The target is a bacterial DinB-like domain-containing protein.

Target sequence: MAKRAILLAERIEEGSRTLATFAESLTDAEWQTFVPGEERTVGVLVHHVASVYPLELDLALRIAEGQPIAGVSWAEVDHMNAQHARDHAEAGKPETLALLRQNSKMAADRVREFTDAELDTAARVSLDADAPLTAQFIIEDHALRHSFHHLALIRAVLQK

Starting nanobody, numbered sequentially along the chain: QVQLVESGGGMVQPGGSLRLSCAASGFTFSQYGMAWVRRAPGKGPEWVSTIIAMFGLTYYADSVKGRFTISRDNAKNTLYLQMNSLKPEDTALYYCARIDQMARSARGGDFDYWGQGTQVTVSS

Backbone model:
């Protein structure tokens, strides 16, 4: 396995473990707290992070194969997020944490299998002004950063 | 339990069109990539097309590009394959397949569940 891929996977695992440990300690009231500007509860945001790991790795794999991410707008991302929130508004903490642990482990294991050549492959990304972005960048900006980003938002809302 | 049920196959003349459907149940459809795979008489499985869960991005085998269109409707848990300009060599049993979340390639590879298939026959 490539050393870069191993280190990327470990950073994904760090983020998911930190989010899971934090979320496990939350009360039911905290779980159901709305996050300002997101129109989603804390629980829905944790479920969102848990649920998108496979999808984000599919995007990274597409880039690694030299295929562009074309024809995608931020309006489509917003629509997907709104649909997820409606579908999982009632998500419970135990099943959400199980999903988070399972999906983040699968994502880290998939990342460990990337070669340096795959990580360095770039393709155009419509969400980012058709910039040529590498598979490594997509992994870092999505699967890796996503848990840290949402944990920071949740901590701020809950003042923890 | 995962179920995939294909429909819409049939007999059609060369140049004709068919639309296949696959009804999915027993899993969160919107979280999985889906594929069509076909098996012609006396041959092994041949990957036809994939649609990934994120943004509905698509992949096609060279033999079907420009003629077939894969799509999905997550609200109805249904996968589709629109087949136009059909040729005798498209004759096959067409399977709906779910892509394993550990898959290493979108272009065919690890499928963890399959339907029973729907027959497409293209002949004069």
């Amino acid at each position: 396995m490539a050393k870069r891929a191993i280190l990327l996977a470990e950073r994904i695992e760090e983020g998911s473990r930190t989010l899971a440990t934090f979320a496990e300690s939350l009360t039911d009231a905290e779980w159901q707290t709305f996050v300002p500007g997101e129109e989603r509860t804390v629980g829905v945001l944790v479920h969102h992070v848990a649920s998108v790991y496979p999808l984000e790795l599919d995007l990274a794999l597409r880039i690694a194969e030299g295929q562009p991410i074309a024809g995608v707008s931020w309006a489509e991302v917003d629509h997907m997020n709104a649909q997820h929130a409606r579908d999982h508004a009632e998500a419970g903490k135990p099943e959400t944490l199980a999903l988070l642990r399972q999906n983040s482990k699968m994502a880290a294991d998939r990342v460990r299998e990337f070669t340096d050549a795959e990580l360095d492959t770039a393709a155009r990304v419509s969400l980012d002004a058709d910039a040529p972005l590498t598979a490594q960048f997509i992994i870092e900006d999505h699967a890796l950063r996503h848990s840290f980003h949402h944990l920071a938002l949740i901590r701020a809302v809950l003042q923890k | 339990q995962v179920q995939l049920v294909e429909s819409g196959g049939g007999m059609v003349q060369p140049g004709g069109s068919l639309r296949l459907s696959c009804a999915a149940s027993g899993f969160t459809f919107s979280q999985y990539g889906m594929a069509w795979v076909r098996r012609a008489p006396g041959k092994g499985p041949e990957w036809v097309s994939t649609i990934i869960a994120m943004f509905g991005l698509t992949y096609y085998a060279d033999s079907v590009k420009g003629r077939f269109t894969i799509s999905r409707d997550n609200a109805k848990n249904t996968l589709y394959l629109q087949m136009n300009s059909l040729k005798p060599e498209d004759t096959a049993l067409y399977y709906c397949a779910r892509i394993d979340q550990m898959a290493r390639s979108a272009r065919g590879g690890d499928f963890d569940y399959w339907g029973q298939g729907t027959q497409v026959t293209v002949s004069s």

All structures and outcomes here are computed rather than measured, and real binding may differ.

The first mutant changes Met54 to Tyr in the binder's CDR2, where the methionine rests against the target's helical Leu55 and Leu59. This mutant is predicted to bind far worse than the starting design, which remains the incumbent. No reliable bound arrangement emerges, so we can only infer that a rigid ring suits these leucines less well than a flexible chain.

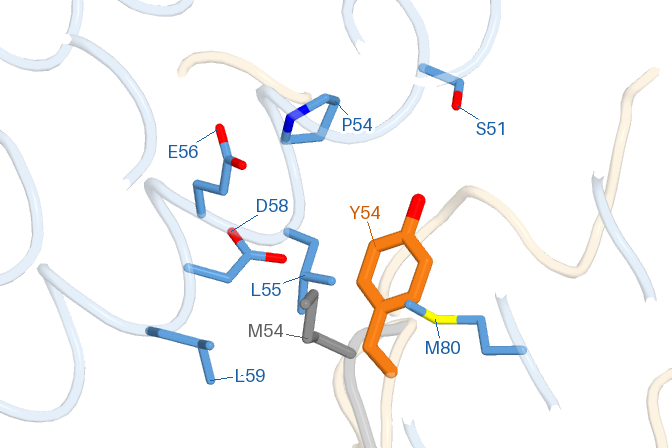
Met54 to Tyr near target Leu55 and Leu59, with the old side chain gray, the new one orange and target residues blue. In every panel, a dashed line is a polar contact in that particular model; the text follows the consensus of the predictions, so the two can differ.

Next comes Ile52 to Leu, at a CDR2 position that lies against target Asp58. With this mutation, interaction with the target is expected to be favoured, and the mutant becomes the incumbent. Leucine still meets Asp58, while binder Met54 gains contact with target Met80 and binder Ala53 leaves target Leu55. Moving the side chain's branch point may let the loop settle more comfortably.

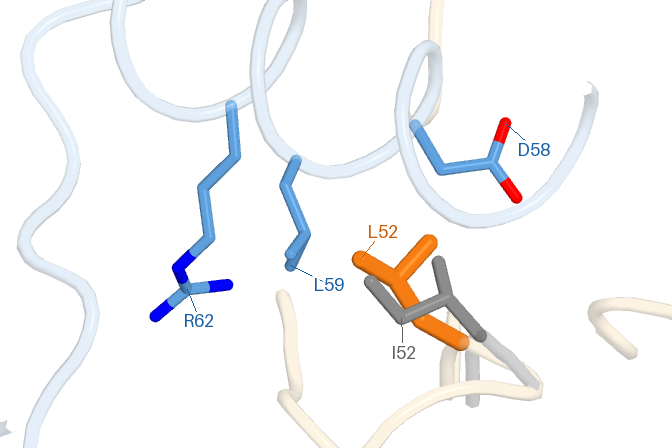
Ile52 to Leu beside target Asp58, Leu59 and Arg62.

In CDR2, Tyr59 leans on target Arg62 and hydrogen bonds to target Glu65. Mutating Tyr59 to Val is predicted to impair binding severely. The mutant cannot be placed on the target with confidence. Valine is short and has no hydroxyl, so it presumably replaces neither interaction.

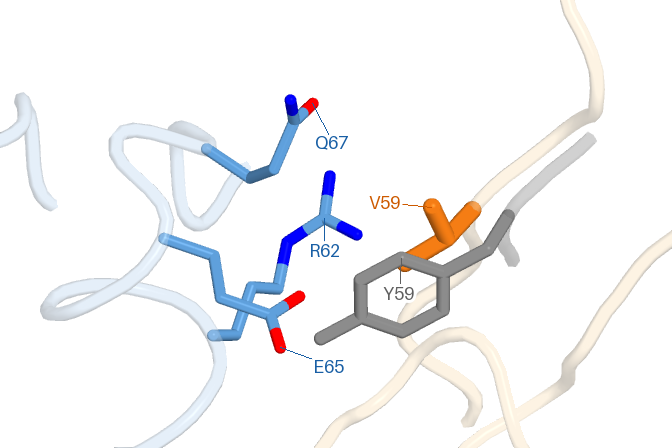
Tyr59 to Val beside target Arg62, Glu65 and Gln67.

Tyr59 to Trp puts a larger ring beside the same target Arg62 and Glu65. Once this mutation is made, the modelled interaction is badly undermined. Again there is no trustworthy complex to inspect. Taken with valine, the result suggests that tyrosine's particular size and hydroxyl matter, and that being aromatic is not enough.

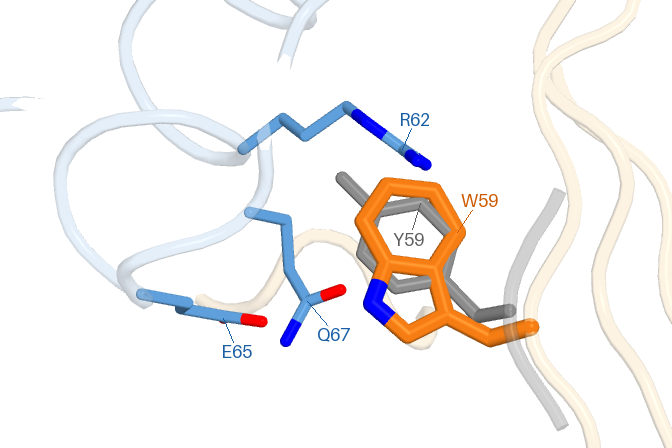
Tyr59 to Trp beside target Arg62, Glu65 and Gln67.

Now take Met54 to Phe, with the methionine touching target Leu55, Leu59 and Met80. Swapped into the incumbent, this mutation sharply weakens predicted binding. The bound geometry is left uncertain. Since phenylalanine lacks tyrosine's hydroxyl, the ring itself is the likely difficulty in both mutants.

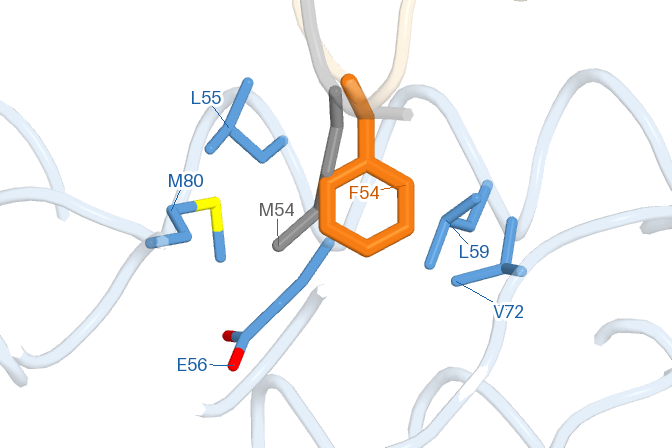
Met54 to Phe among target Leu55, Leu59 and Met80.

Gly33 to Ala adds a methyl group in CDR1, where the glycine has no consistent contact with the target. With this mutation the nanobody is expected to bind better, and Ala33 joins Leu52 in the incumbent. The alanine only grazes target Asp58. Elsewhere, binder Ala53 regains target Leu55, and binder Arg104 moves its salt bridge from target Glu113 to Glu118 while hydrogen bonding to the Glu113 backbone. The benefit may be indirect, since alanine restricts a backbone that glycine leaves flexible.

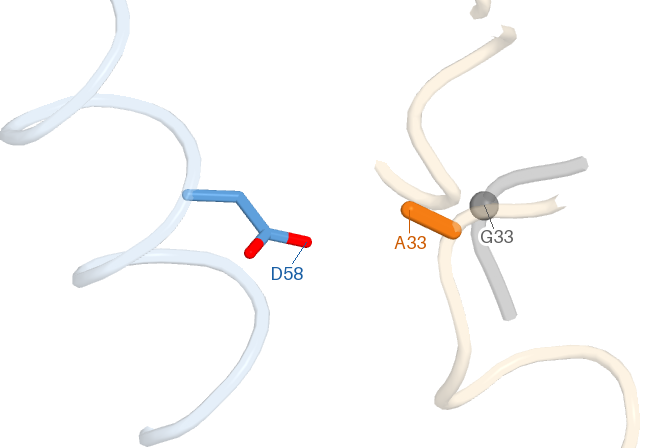
Gly33 to Ala beside target Asp58.

Met54 to Tyr returns on this updated background, where the methionine still meets target Leu55, Leu59 and Met80. The prediction is that it binds far worse than the incumbent. This time the contacts can be read: tyrosine keeps Leu55 and Met80 but loses Leu59. Binder Phe55 also leaves target Leu59, picking up Leu55 and Glu76, while binder Leu52 and Ala53 lose their contacts. The ring appears to displace its neighbours in the loop.

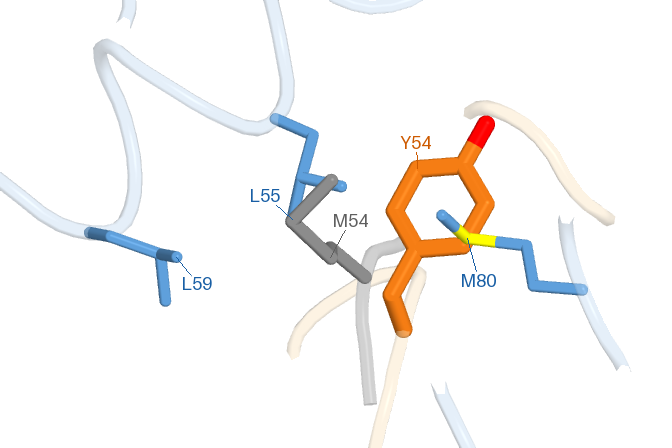
Met54 to Tyr among target Leu55, Leu59 and Met80.

In CDR3, Ser105 to Asn lengthens a side chain that hydrogen bonds to target Glu65. In this mutant, interaction with the target is predicted to be disfavoured. Asparagine merely brushes Glu65. Its amide can donate hydrogen bonds, but probably sits in the wrong place to replace the serine hydroxyl.

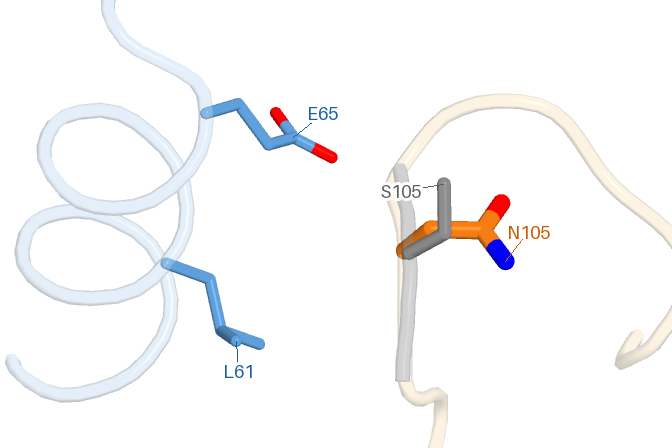
Ser105 to Asn beside target Leu61 and Glu65.

Further along CDR3, Arg107 makes only glancing contact with target Glu65 and Gln67. Arg107 to Tyr is computed to impair binding greatly. The ring settles against Glu65, which gains a hydrogen bond from binder Tyr59 but loses the one from binder Ser105. Binder Arg104 also loses its salt bridge to target Glu118. Removing a positive charge near an acidic surface and inserting a ring may both disturb this polar network.

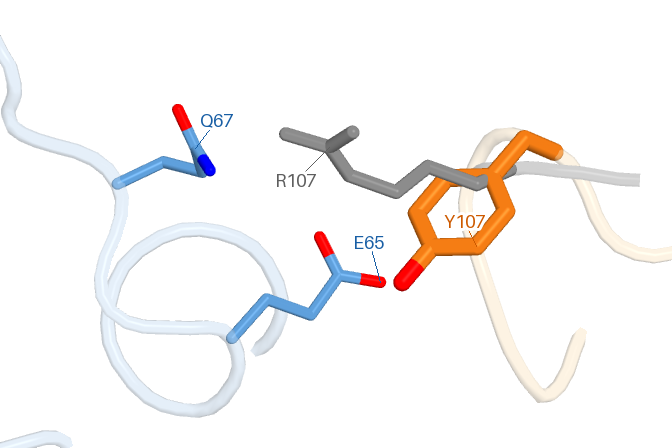
Arg107 to Tyr beside target Glu65 and Gln67.

Gln101 to Ser shortens a CDR3 residue that lies against target Pro54 and Met106 and hydrogen bonds through its backbone to target Arg110. Once the mutation is made, the predicted interaction is weakened. The backbone bond survives but the packing disappears, presumably because serine cannot reach far enough.

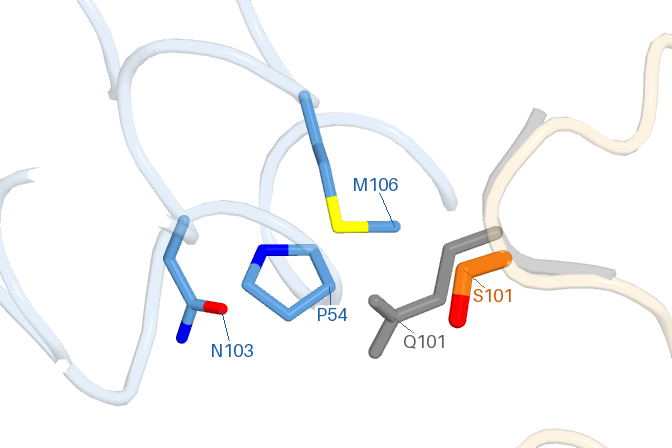
Gln101 to Ser near target Pro54, Asn103 and Met106.

Back in CDR1, Ala33 to Arg replaces the methyl group that just reaches target Asp58. Introduced into the incumbent, it boosts modelled binding and is carried forward. Arginine lies against Asp58 and forms a salt bridge with it. It also approaches the positively charged target Arg110, but the attraction apparently outweighs that repulsion.

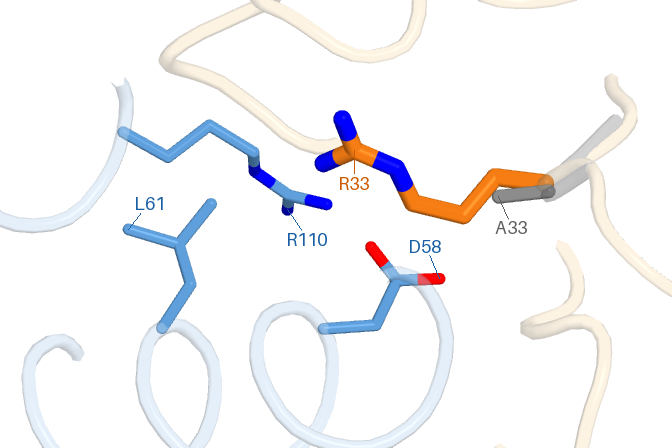
Ala33 to Arg near target Asp58, Leu61 and Arg110.

Ala106 to Phe enlarges a CDR3 residue that lightly touches target Glu65. With this mutation the nanobody is predicted to bind about equally well, so the incumbent keeps alanine. The ring spreads across target Asp58, Leu61, Arg62 and Glu65, while binder Leu52 loses contact with Asp58. That loss, or the cost of covering charged groups, may cancel the added packing.

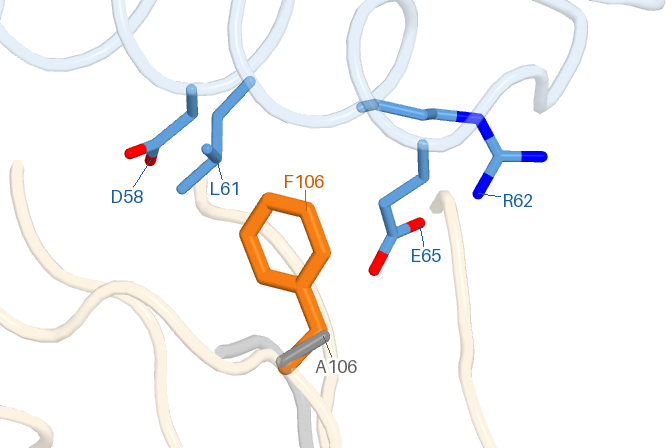
Ala106 to Phe beside target Asp58, Leu61, Arg62 and Glu65.

Consider Met102 to Leu in CDR3, where the methionine runs along the target's helical Met106, Asp109 and Arg110. This mutant is expected to bind worse. Leucine retains Met106 and Arg110 but loses Asp109, suggesting that a shorter, branched chain follows this surface less closely.

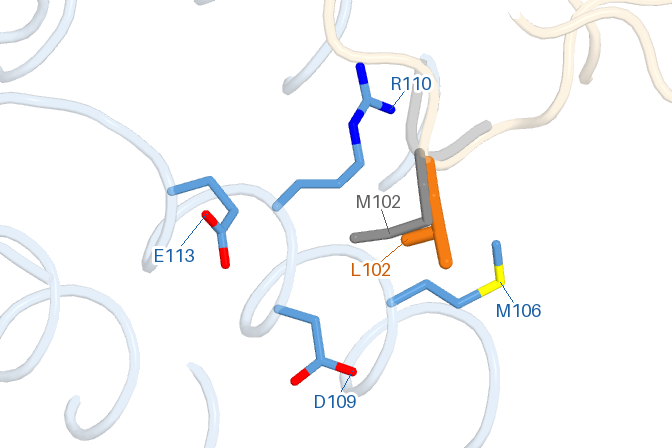
Met102 to Leu beside target Met106, Asp109 and Arg110.

Phe55 to Leu alters a CDR2 residue nestled among target Leu59, Val72, Val77, Met80 and Leu127. Here the computed interaction is strongly disfavoured. The new leucine reaches only the target's Leu55 and Met80, and binder Met54 loses target Leu59. Leucine is hydrophobic too, but seems too small to fill this pocket.

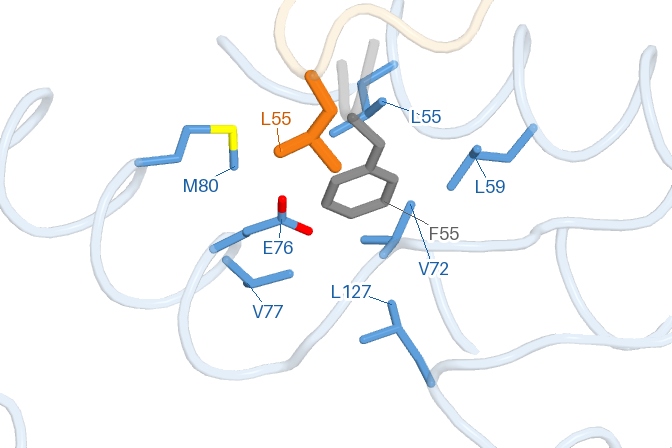
Phe55 to Leu among target Leu59, Val72, Val77, Met80 and Leu127.

Also in CDR2, Leu52 sits against target Asp58. Leu52 to Trp is predicted to impair binding heavily. No dependable complex is obtained, so contacts cannot explain the result. A position that accommodates isoleucine and leucine may simply lack room for an indole ring.

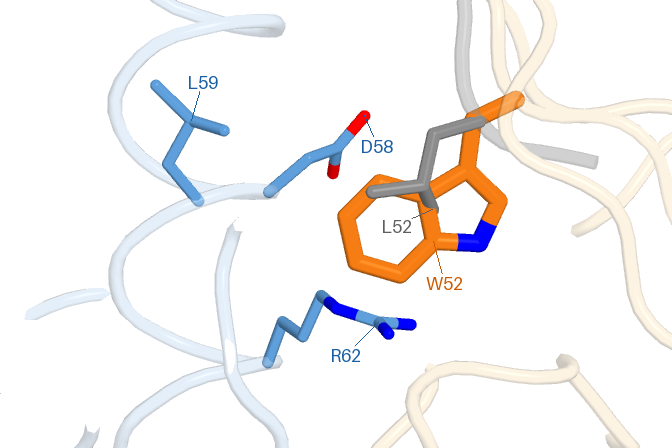
Leu52 to Trp beside target Asp58, Leu59 and Arg62.

Arg104 to Tyr changes the CDR3 residue that rests on target Glu113 and forms a salt bridge with target Glu118. Once it is made, the modelled interaction is greatly weakened. Tyrosine contacts target Leu61, Glu113, Phe114 and Glu118, and hydrogen bonds to Glu118. However, the salt bridge is gone, as is the backbone bond from binder Gln101 to target Arg110. Broader packing apparently cannot repay those losses.

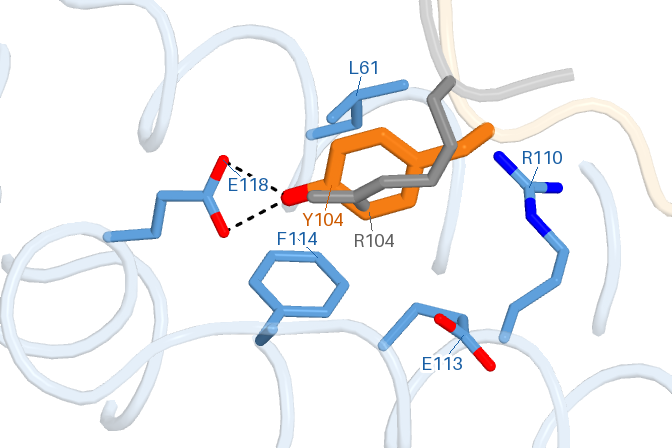
Arg104 to Tyr near target Leu61, Glu113, Phe114 and Glu118.

The best design of the series carries Ile52 to Leu and Gly33 to Arg, the latter by way of alanine. It is predicted to bind far better than the start, and its interface is modelled with confidence.

Final sequence: QVQLVESGGGMVQPGGSLRLSCAASGFTFSQYRMAWVRRAPGKGPEWVSTILAMFGLTYYADSVKGRFTISRDNAKNTLYLQMNSLKPEDTALYYCARIDQMARSARGGDFDYWGQGTQVTVSS

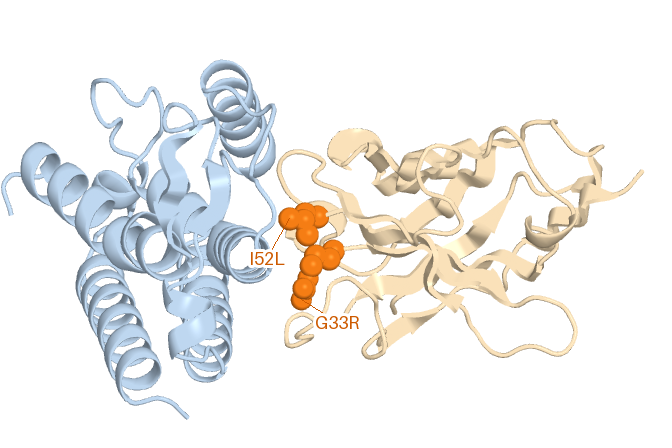
The final complex, with the target pale blue, the binder pale orange and the side chains that differ from the start as orange spheres.

Against this target, the predictions favour a closely fitted hydrophobic CDR2. Binder position 55 wants phenylalanine to fill the pocket around target Val72, Val77 and Leu127, and position 54 wants flexible methionine against target Leu55, Leu59 and Met80. Leucine is preferred at binder position 52, and tyrosine at 59, facing target Arg62 and Glu65.

Around that core, the predictions favour matching the target's acidic residues: binder Arg33 with Asp58, binder Arg104 with Glu118, and binder Ser105 and Arg107 near Glu65. Binder positions 101 and 102 do better with the reach of glutamine and methionine. Avoid aromatic rings at binder position 54, tryptophan at 52 or 59, shorter side chains at 55, 59, 101 or 102, and trading the CDR3 arginines at 104 and 107 for tyrosine, even where the ring touches more of the target.